Mutating a nanobody against a bacterial plasmid stabilization system protein

The target, a plasmid stabilization system protein from bacteria: MPEAVEDTGRLINFLQEKNPEAAVRAAQALQKGTNTLSTFPELGHSMNDGTERREFFIPFGAGSYVLRYIISEQTLVIVRVWHSRENRK

The starting nanobody, numbered sequentially along its chain: QVQLQESGGGLVQAGGSLRLSCAASGSTFNIIIMGWYRQAPGKQRELVAHSDEGGITLYADSVKGRFTISRDNAKNTVYLQMNSLKPEDTAVYYCNAIKQLAIFIFRQYWGQGTQVTVSS

Co-folded model of the target and the binder:
Amino acid sequence: MPEAVEDTGRLINFLQEKNPEAAVRAAQALQKGTNTLSTFPELGHSMNDGTERREFFIPFGAGSYVLRYIISEQTLVIVRVWHSRENRK
Amino acid sequence: QVQLQESGGGLVQAGGSLRLSCAASGSTFNIIIMGWYRQAPGKQRELVAHSDEGGITLYADSVKGRFTISRDNAKNTVYLQMNSLKPEDTAVYYCNAIKQLAIFIFRQYWGQGTQVTVSS
């Protein structure tokens, strides 16, 4: 989704400016976590807000990246990416 | 659309071997993972093995050392060599493929399954 692409760019660019090596590790962690989630969509947790949305946490540093996603007819769509310390809706 | 066709199942004596094959056809571009799951009567479907494009593999603990997954990316085909078969390996084996449709969009495809029966 366009928002998730923008989210990822923002998160990686933030690290790239401060610590390029950490930005590489973050990109690798996101890719690995995304692949894991695509294989095992049930690993995430329901948001319990009456929607179909789920979240999957990828440990990184002192926090986590959060993949917000939905599953429809064998298709997994990542709609947002957050850091665990962000104020997300 | 991706279609998956399994072959190689059948009846075999305990201690024997079988080789399963699964060929993907149709829009096979960007299939990032191919693998095998199995389901025995009354049980939930479980991962047996899978392989990514680079040959990185994952096996269920129950089959490590006995089963080997391999993948021919040029043919969009995945194989499962099953050695030292046990009656508890009896199940329907399903081929699975994961296609990346976009950076954050993934779709799973499943074969119809092939029966493997291991008699004691």
């Amino acid at each position: 989704m366009p928002e998730a692409v923008e989210d990822t760019g923002r998160l990686i660019n933030f690290l790239q400016e401060k610590n390029p090596e950490a930005a590489v590790r973050a990109a690798q962690a996101l890719q690995k976590g995304t692949n894991t989630l695509s294989t095992f969509p049930e690993l995430g947790h329901s948001m319990n807000d009456g929607t179909e949305r789920r979240e999957f946490f990828i440990p990184f540093g002192a926090g986590s990246y959060v993949l917000r996603y939905i599953i429809s007819e064998q298709t997994l769509v990542i709609v947002r990416v957050w850091h665990s310390r962000e104020n997300r809706k | 659309q991706v279609q998956l066709q399994e072959s190689g199942g059948g009846l075999v004596q305990a201690g024997g071997s079988l080789r399963l094959s699964c060929a993907a056809s149709g829009s096979t571009f960007n299939i990032i993972i191919m693998g095998w799951y199995r389901q025995a009567p009354g049980k939930q479907r479980e991962l047996v093995a899978h392989s990514d494009e680079g040959g990185i593999t994952l096996y269920a603990d129950s089959v490590k050392g006995r089963f080997t997954i391999s993948r021919d990316n040029a043919k969009n085909t995945v194989y499962l060599q099953m050695n030292s078969l046990k009656p508890e390996d009896t199940a329907v084996y399903y081929c699975n493929a994961i296609k990346q449709l976009a950076i954050f969009i993934f779709r799973q495809y499943w074969g119809q399954g092939t029966q493997v029966t291991v008699s004691s």

All structures and mutation effects described here were inferred from computational predictions, and none was measured.

Trial 1. R107K left predicted binding about the same as in the parent, our best design so far. In the nanobody's CDR3 loop, Arg107 had hydrogen bonded to the target's Thr75 and to the backbone of its Glu73. Lysine kept the positive charge but only grazed that region, so those bonds apparently contributed little. We kept arginine.

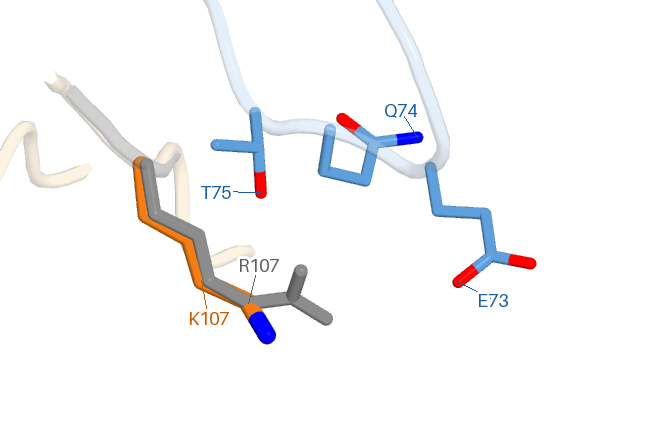
R107K is shown near target Glu73, Gln74 and Thr75, with the old side chain gray, the new one orange and the target's residues blue. In every panel, a dashed line is a polar contact in that particular model; the text goes by what most predictions agree on, which may be fewer bonds.

Trial 2. I105L, also in CDR3, was predicted to diminish binding. Ile105 had rested on Val77 in a target strand, and leucine touched Thr75 as well. Meanwhile, the nanobody's Gln108 lost its hydrogen bond to the target's Ser38 backbone, and framework Trp110 lost its bond to target Gln74. The new shape may have nudged the loop out of position, and we dropped it.

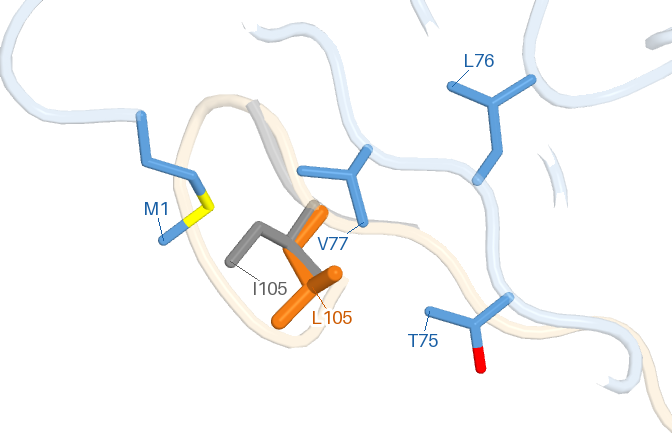
I105L is shown with target Met1, Thr75, Leu76 and Val77.

Trial 3. With F104V, computed binding went down sharply. Phe104 in CDR3 had nestled against the target's helical Ala4 and Val5 and its strand residues Ile78 and Val81, while pairing backbone to backbone with Ile78. The valine variant could not be placed reliably on the target. Valine was probably too small to cover this hydrophobic patch, and phenylalanine stayed.

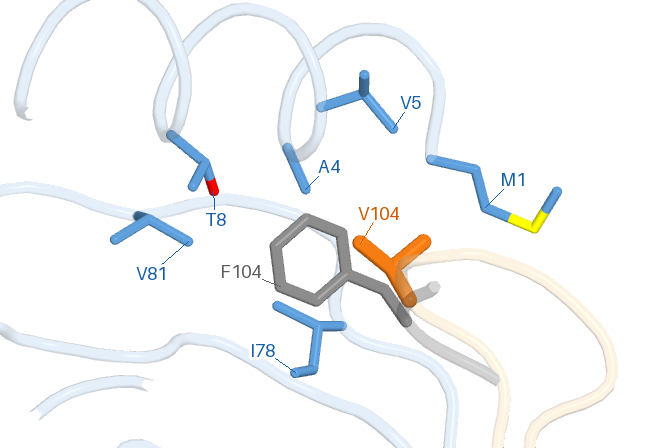
F104V is shown with target Met1, Ala4, Val5, Thr8, Ile78 and Val81.

Trial 4. The F106E variant was expected to be a much weaker binder. Phe106 in CDR3 had lain against Thr34 and Ser38 on a target helix, with a backbone hydrogen bond to target Leu76. Glutamate gave no trustworthy model of the complex, perhaps because a negative charge is costly to shield from water against this uncharged surface. We discarded it.

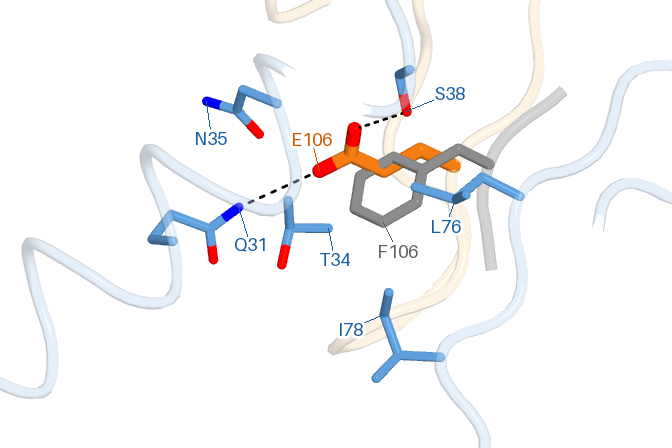
F106E is shown with target Gln31, Thr34, Asn35, Ser38, Leu76 and Ile78.

Trial 5. For I105N/F106L, the predicted effect was strongly negative. The pair replaced the side chain on target Val77 with a polar one, and the ring on target Thr34 and Ser38 with a branched aliphatic group. The binding arrangement became uncertain, and this trial could not divide the blame between the mutations. Neither was kept.

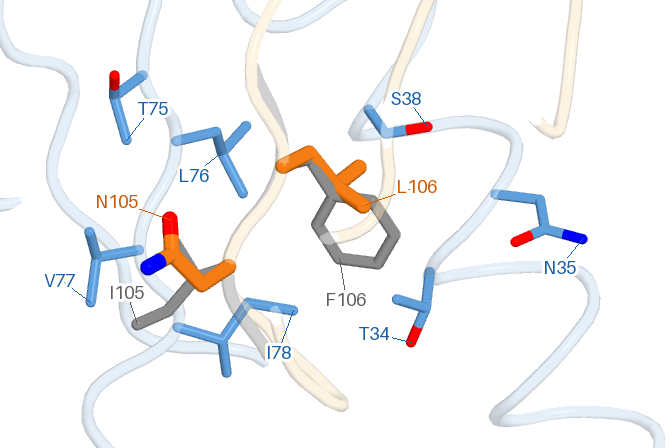
I105N/F106L is laid onto the earlier design's pose, with target Thr34, Asn35, Ser38, Thr75, Leu76, Val77 and Ile78.

Trial 6. F104I was predicted to diminish binding greatly. Like valine, isoleucine offered a hydrophobic side chain to the patch around target Ala4 and Ile78, yet produced no dependable complex. Hydrophobicity alone seemed insufficient, which suggested that the breadth and flatness of the ring mattered. The parent stood.

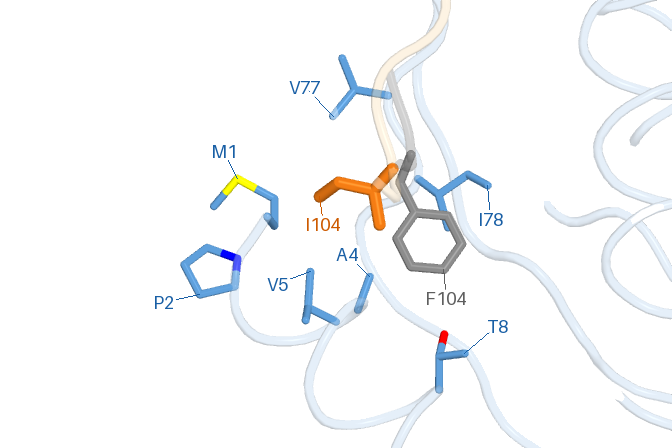
F104I is shown with target Met1, Pro2, Ala4, Val5, Thr8, Val77 and Ile78.

Trial 7. Computed binding went down with I98T/Q108L, both in CDR3. Ile98 had leaned on target Ser38 and Thr39, whereas threonine only brushed Ser38. Leu108 kept the backbone pairing with target Gln74 and touched Pro41, but could not reproduce glutamine's hydrogen bonds to the backbone of Ser38 and Thr39. The nanobody's Trp110 also lost its bond to Gln74. New contacts from its Tyr37 and Arg107 apparently did not compensate. Either mutation could have been responsible, and we dropped both.

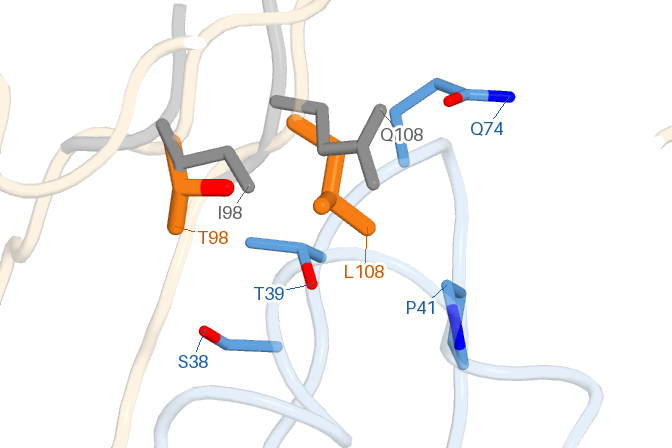
I98T/Q108L is shown with target Ser38, Thr39, Pro41 and Gln74.

Trial 8. F104Y was predicted to boost binding. Tyrosine preserved the ring's contacts with target Ala4, Val5, Ile78 and Val81, along with the backbone bond to Ile78. It also reached Thr8 and Thr34 and hydrogen bonded to Thr8. The likely advantage was a hydroxyl that found a polar partner at the edge of a hydrophobic patch. This design became the parent.

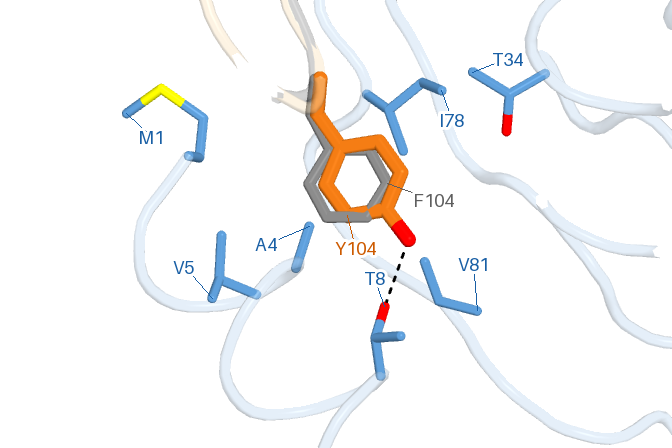
F104Y is shown with target Met1, Ala4, Val5, Thr8, Thr34, Ile78 and Val81.

Trial 9. I33L/I105H had a large negative predicted effect. Ile33, in CDR1, had hardly reached target Asn35 and Thr39, while leucine settled against Thr39. His105 touched target Thr75 in addition to Val77. However, the nanobody's Ile98 came away from Ser38 and Thr39, and its Gln108 lost the bond to the Ser38 backbone. The pair seemed to unsettle the grip on that helix, and we kept neither mutation.

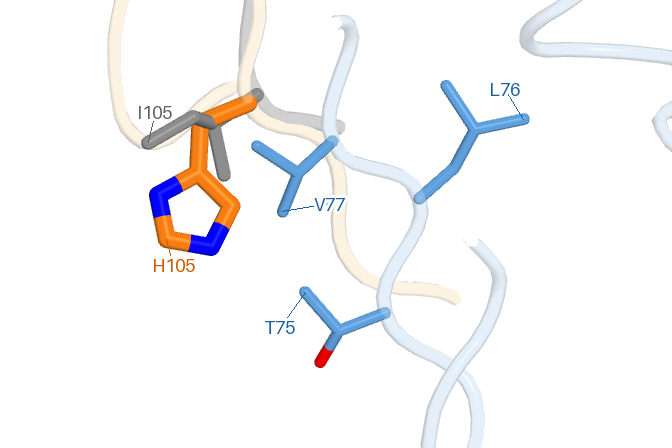
I105H is shown with target Thr75, Leu76 and Val77.

Trial 10. With I33L alone, computed binding was essentially unchanged. Leucine again met target Thr39, while the nanobody's Ile98 and Gln108 lost their contacts with Ser38. The gain and losses may have cancelled, so this mutation by itself did not account for the previous result. The parent retained Ile33.

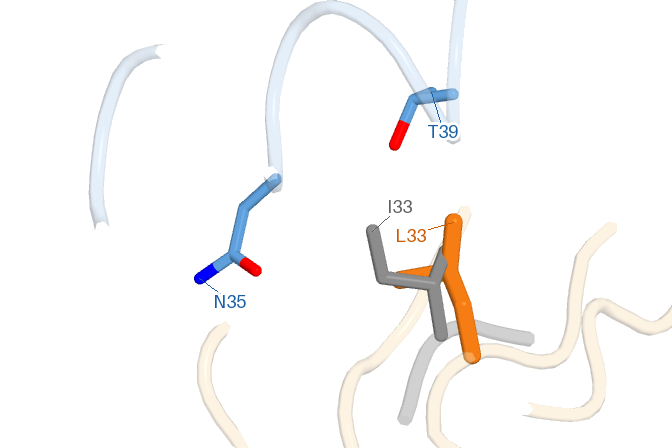
I33L is shown with target Asn35 and Thr39.

Trial 11. Y104R was expected to make a far weaker binder. Tyrosine had covered the target's hydrophobic patch and bonded to its Thr8, but with arginine the complex could not be modelled convincingly. Although arginine is large and donates hydrogen bonds, its charge and flexibility probably suited this surface poorly. Tyrosine stayed.

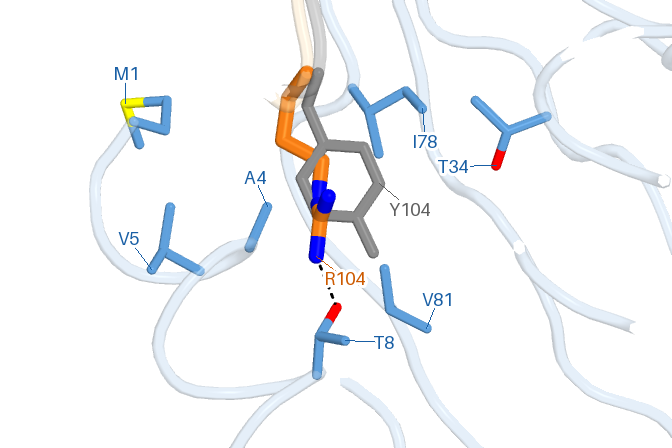
Y104R is shown with target Met1, Ala4, Val5, Thr8, Thr34, Ile78 and Val81.

Trial 12. On its own, I105H was predicted to diminish binding, though less than when paired with I33L. Histidine added contact with target Thr75 to that with Val77, and no losses appeared elsewhere, so the contacts did not explain the decline. As with leucine here, touching more of the strand brought no predicted benefit. We kept isoleucine.

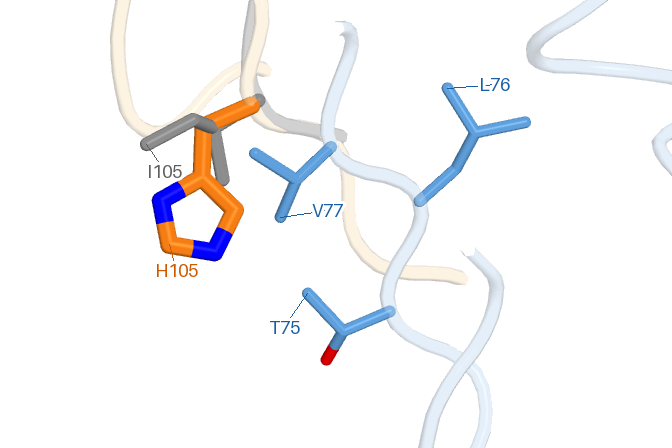
I105H is shown with target Thr75, Leu76 and Val77.

Trial 13. Computed binding went down steeply with F106I. The backbone bond to target Leu76 survived, but isoleucine lost phenylalanine's contacts with Thr34 and Ser38, and the nanobody's Tyr104 also lost touch with Thr34. Backbone pairing alone was apparently insufficient without a side chain that engaged the helix. The mutation was dropped.

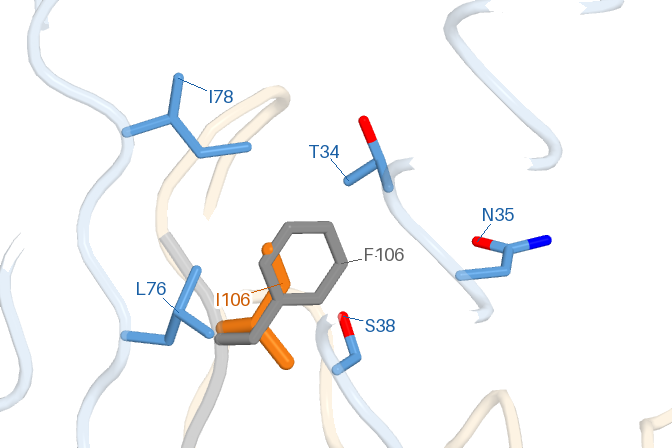
F106I is shown with target Thr34, Asn35, Ser38, Leu76 and Ile78.

Trial 14. The predicted effect of I98Y/Y104R was strongly negative. It put a bulky ring where isoleucine had met target Ser38 and Thr39, and again brought a charge to the hydrophobic patch. No reliable complex emerged. Since Y104R had done the same alone, we learned little about Tyr98 and kept the parent.

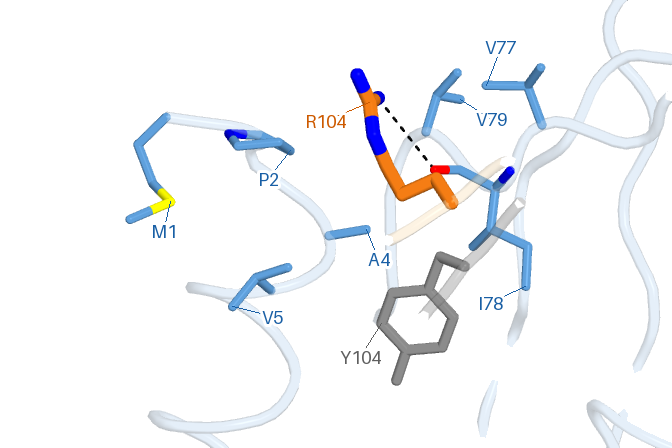
Y104R is shown with target Met1, Pro2, Ala4, Val5, Val77, Ile78 and Val79.

Trial 15. The I33Q variant was expected to be a stronger binder. Where isoleucine had only skimmed the target helix, glutamine formed a hydrogen bond to Thr39. Leucine had reached the same residue without predicted benefit, so the gain plausibly came from matching a polar surface with a polar amide. This became the parent, carrying Gln33 and Tyr104.

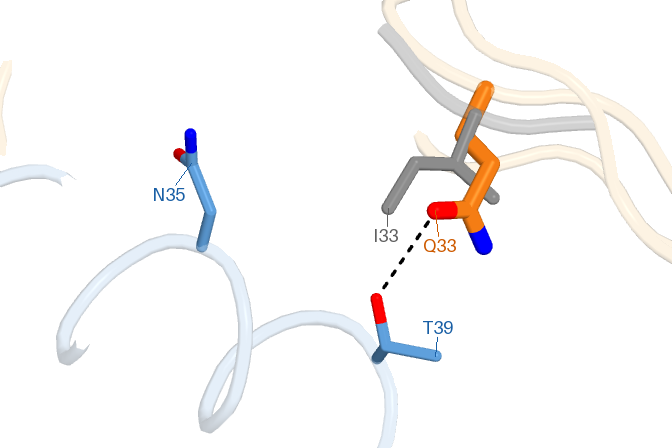
I33Q is shown with target Asn35 and Thr39.

Trial 16. F106L was predicted to diminish binding substantially. Leucine kept contact with target Ser38 and the backbone bond to Leu76, but both it and the nanobody's Tyr104 lost Thr34. As with isoleucine, a branched aliphatic group seemed a poor fit for this helix face. That might also have explained trial 5, although the parent differed. We kept phenylalanine.

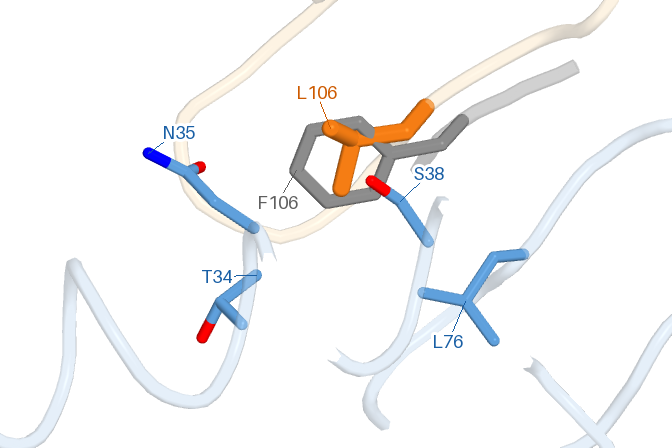
F106L is shown with target Thr34, Asn35, Ser38 and Leu76.

Trial 17. I105T made little difference to computed binding. Threonine gave up the close fit against target Val77 and made only glancing contact along the strand. Like isoleucine, and unlike leucine or histidine, it branches at the beta carbon, a shape that favors extended backbones. That may have mattered more than the contact itself. The parent was unchanged.

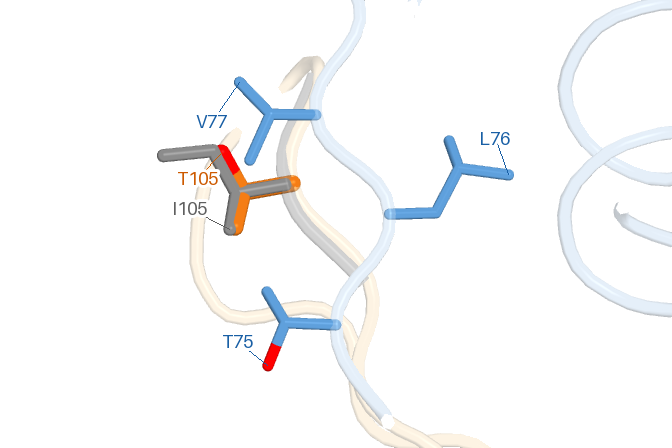
I105T is shown with target Thr75, Leu76 and Val77.

Trial 18. For F106H, the predicted effect was roughly neutral. Histidine preserved the contacts with target Thr34 and Ser38 and the backbone bond to Leu76, while also touching Asn35 and hydrogen bonding to Ser38. A smaller, polar ring could apparently stand in for phenylalanine, suggesting that this site did not need a hydrophobic group. With no clear gain, the parent stayed.

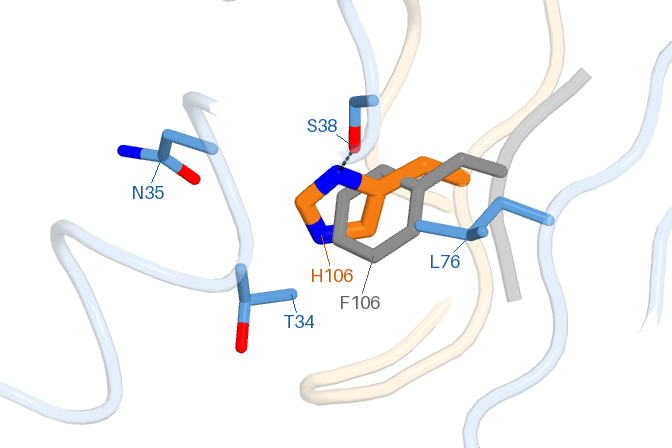
F106H is shown with target Thr34, Asn35, Ser38 and Leu76.

Trial 19. Computed binding went up with F106N/Q108R. Asn106 exchanged the ring's packing for hydrogen bonds to target Asn35 and Ser38, still pairing with the Leu76 backbone. Arg108 maintained glutamine's bonds to the backbone of target Ser38, Thr39 and Gln74, while the nanobody's Ile98 slipped off Thr39. An amide plausibly suited the polar helix, but neither mutation was tried alone, so neither could take the credit. Both were carried forward.

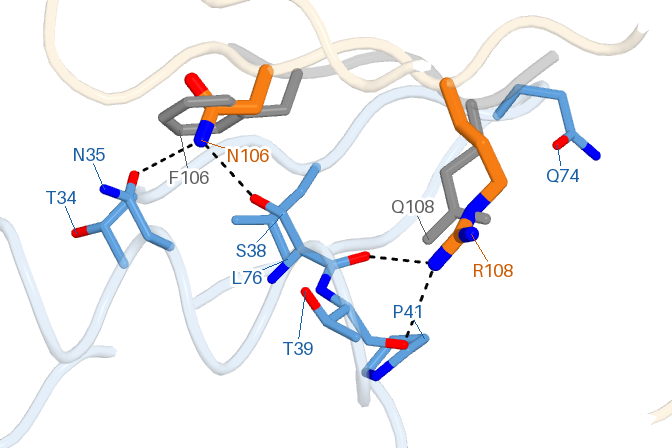
F106N/Q108R is shown with target Thr34, Asn35, Ser38, Thr39, Pro41, Gln74 and Leu76.

The best design overall carried I33Q/F104Y/F106N/Q108R. It had a confidently modelled interface and was expected to be a much stronger binder than the starting nanobody.

Its sequence was: QVQLQESGGGLVQAGGSLRLSCAASGSTFNIIQMGWYRQAPGKQRELVAHSDEGGITLYADSVKGRFTISRDNAKNTVYLQMNSLKPEDTAVYYCNAIKQLAIYINRRYWGQGTQVTVSS

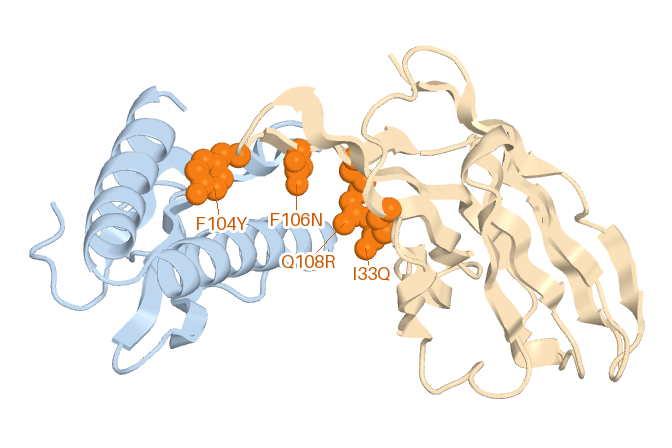
The whole final complex is shown with the target pale blue, the nanobody pale orange and the side chains that differ from the start as orange spheres.

Taken together, the predictions favored a CDR3 that ran along the target's strand, with nanobody positions 104, 106 and 108 pairing backbone to backbone with target Ile78, Leu76 and Gln74. Position 104 needed an aromatic ring over the patch around target Ala4, Ile78 and Val81, preferably tyrosine, which also bonded to Thr8. Position 105 did best with beta-branched isoleucine or threonine, while 107 accepted arginine or lysine.

Against the target's polar helix, the predictions favored side chains able to hydrogen bond: glutamine at nanobody position 33 for Thr39, and asparagine at 106 for Asn35 and Ser38, the latter tested only alongside Arg108. Phenylalanine and histidine also served at 106. At 108, glutamine and arginine both bonded to the target backbone at Ser38 and Thr39. The nanobody's Ile32, His50 and Ile98 lined the same helix, its Leu47 and Leu58 met target Phe40, and its Trp110 bonded to Gln74, though none of these was tested in isolation.

The predictions argued against valine, isoleucine or arginine at nanobody position 104, leucine or histidine at 105, and glutamate, isoleucine or leucine at 106.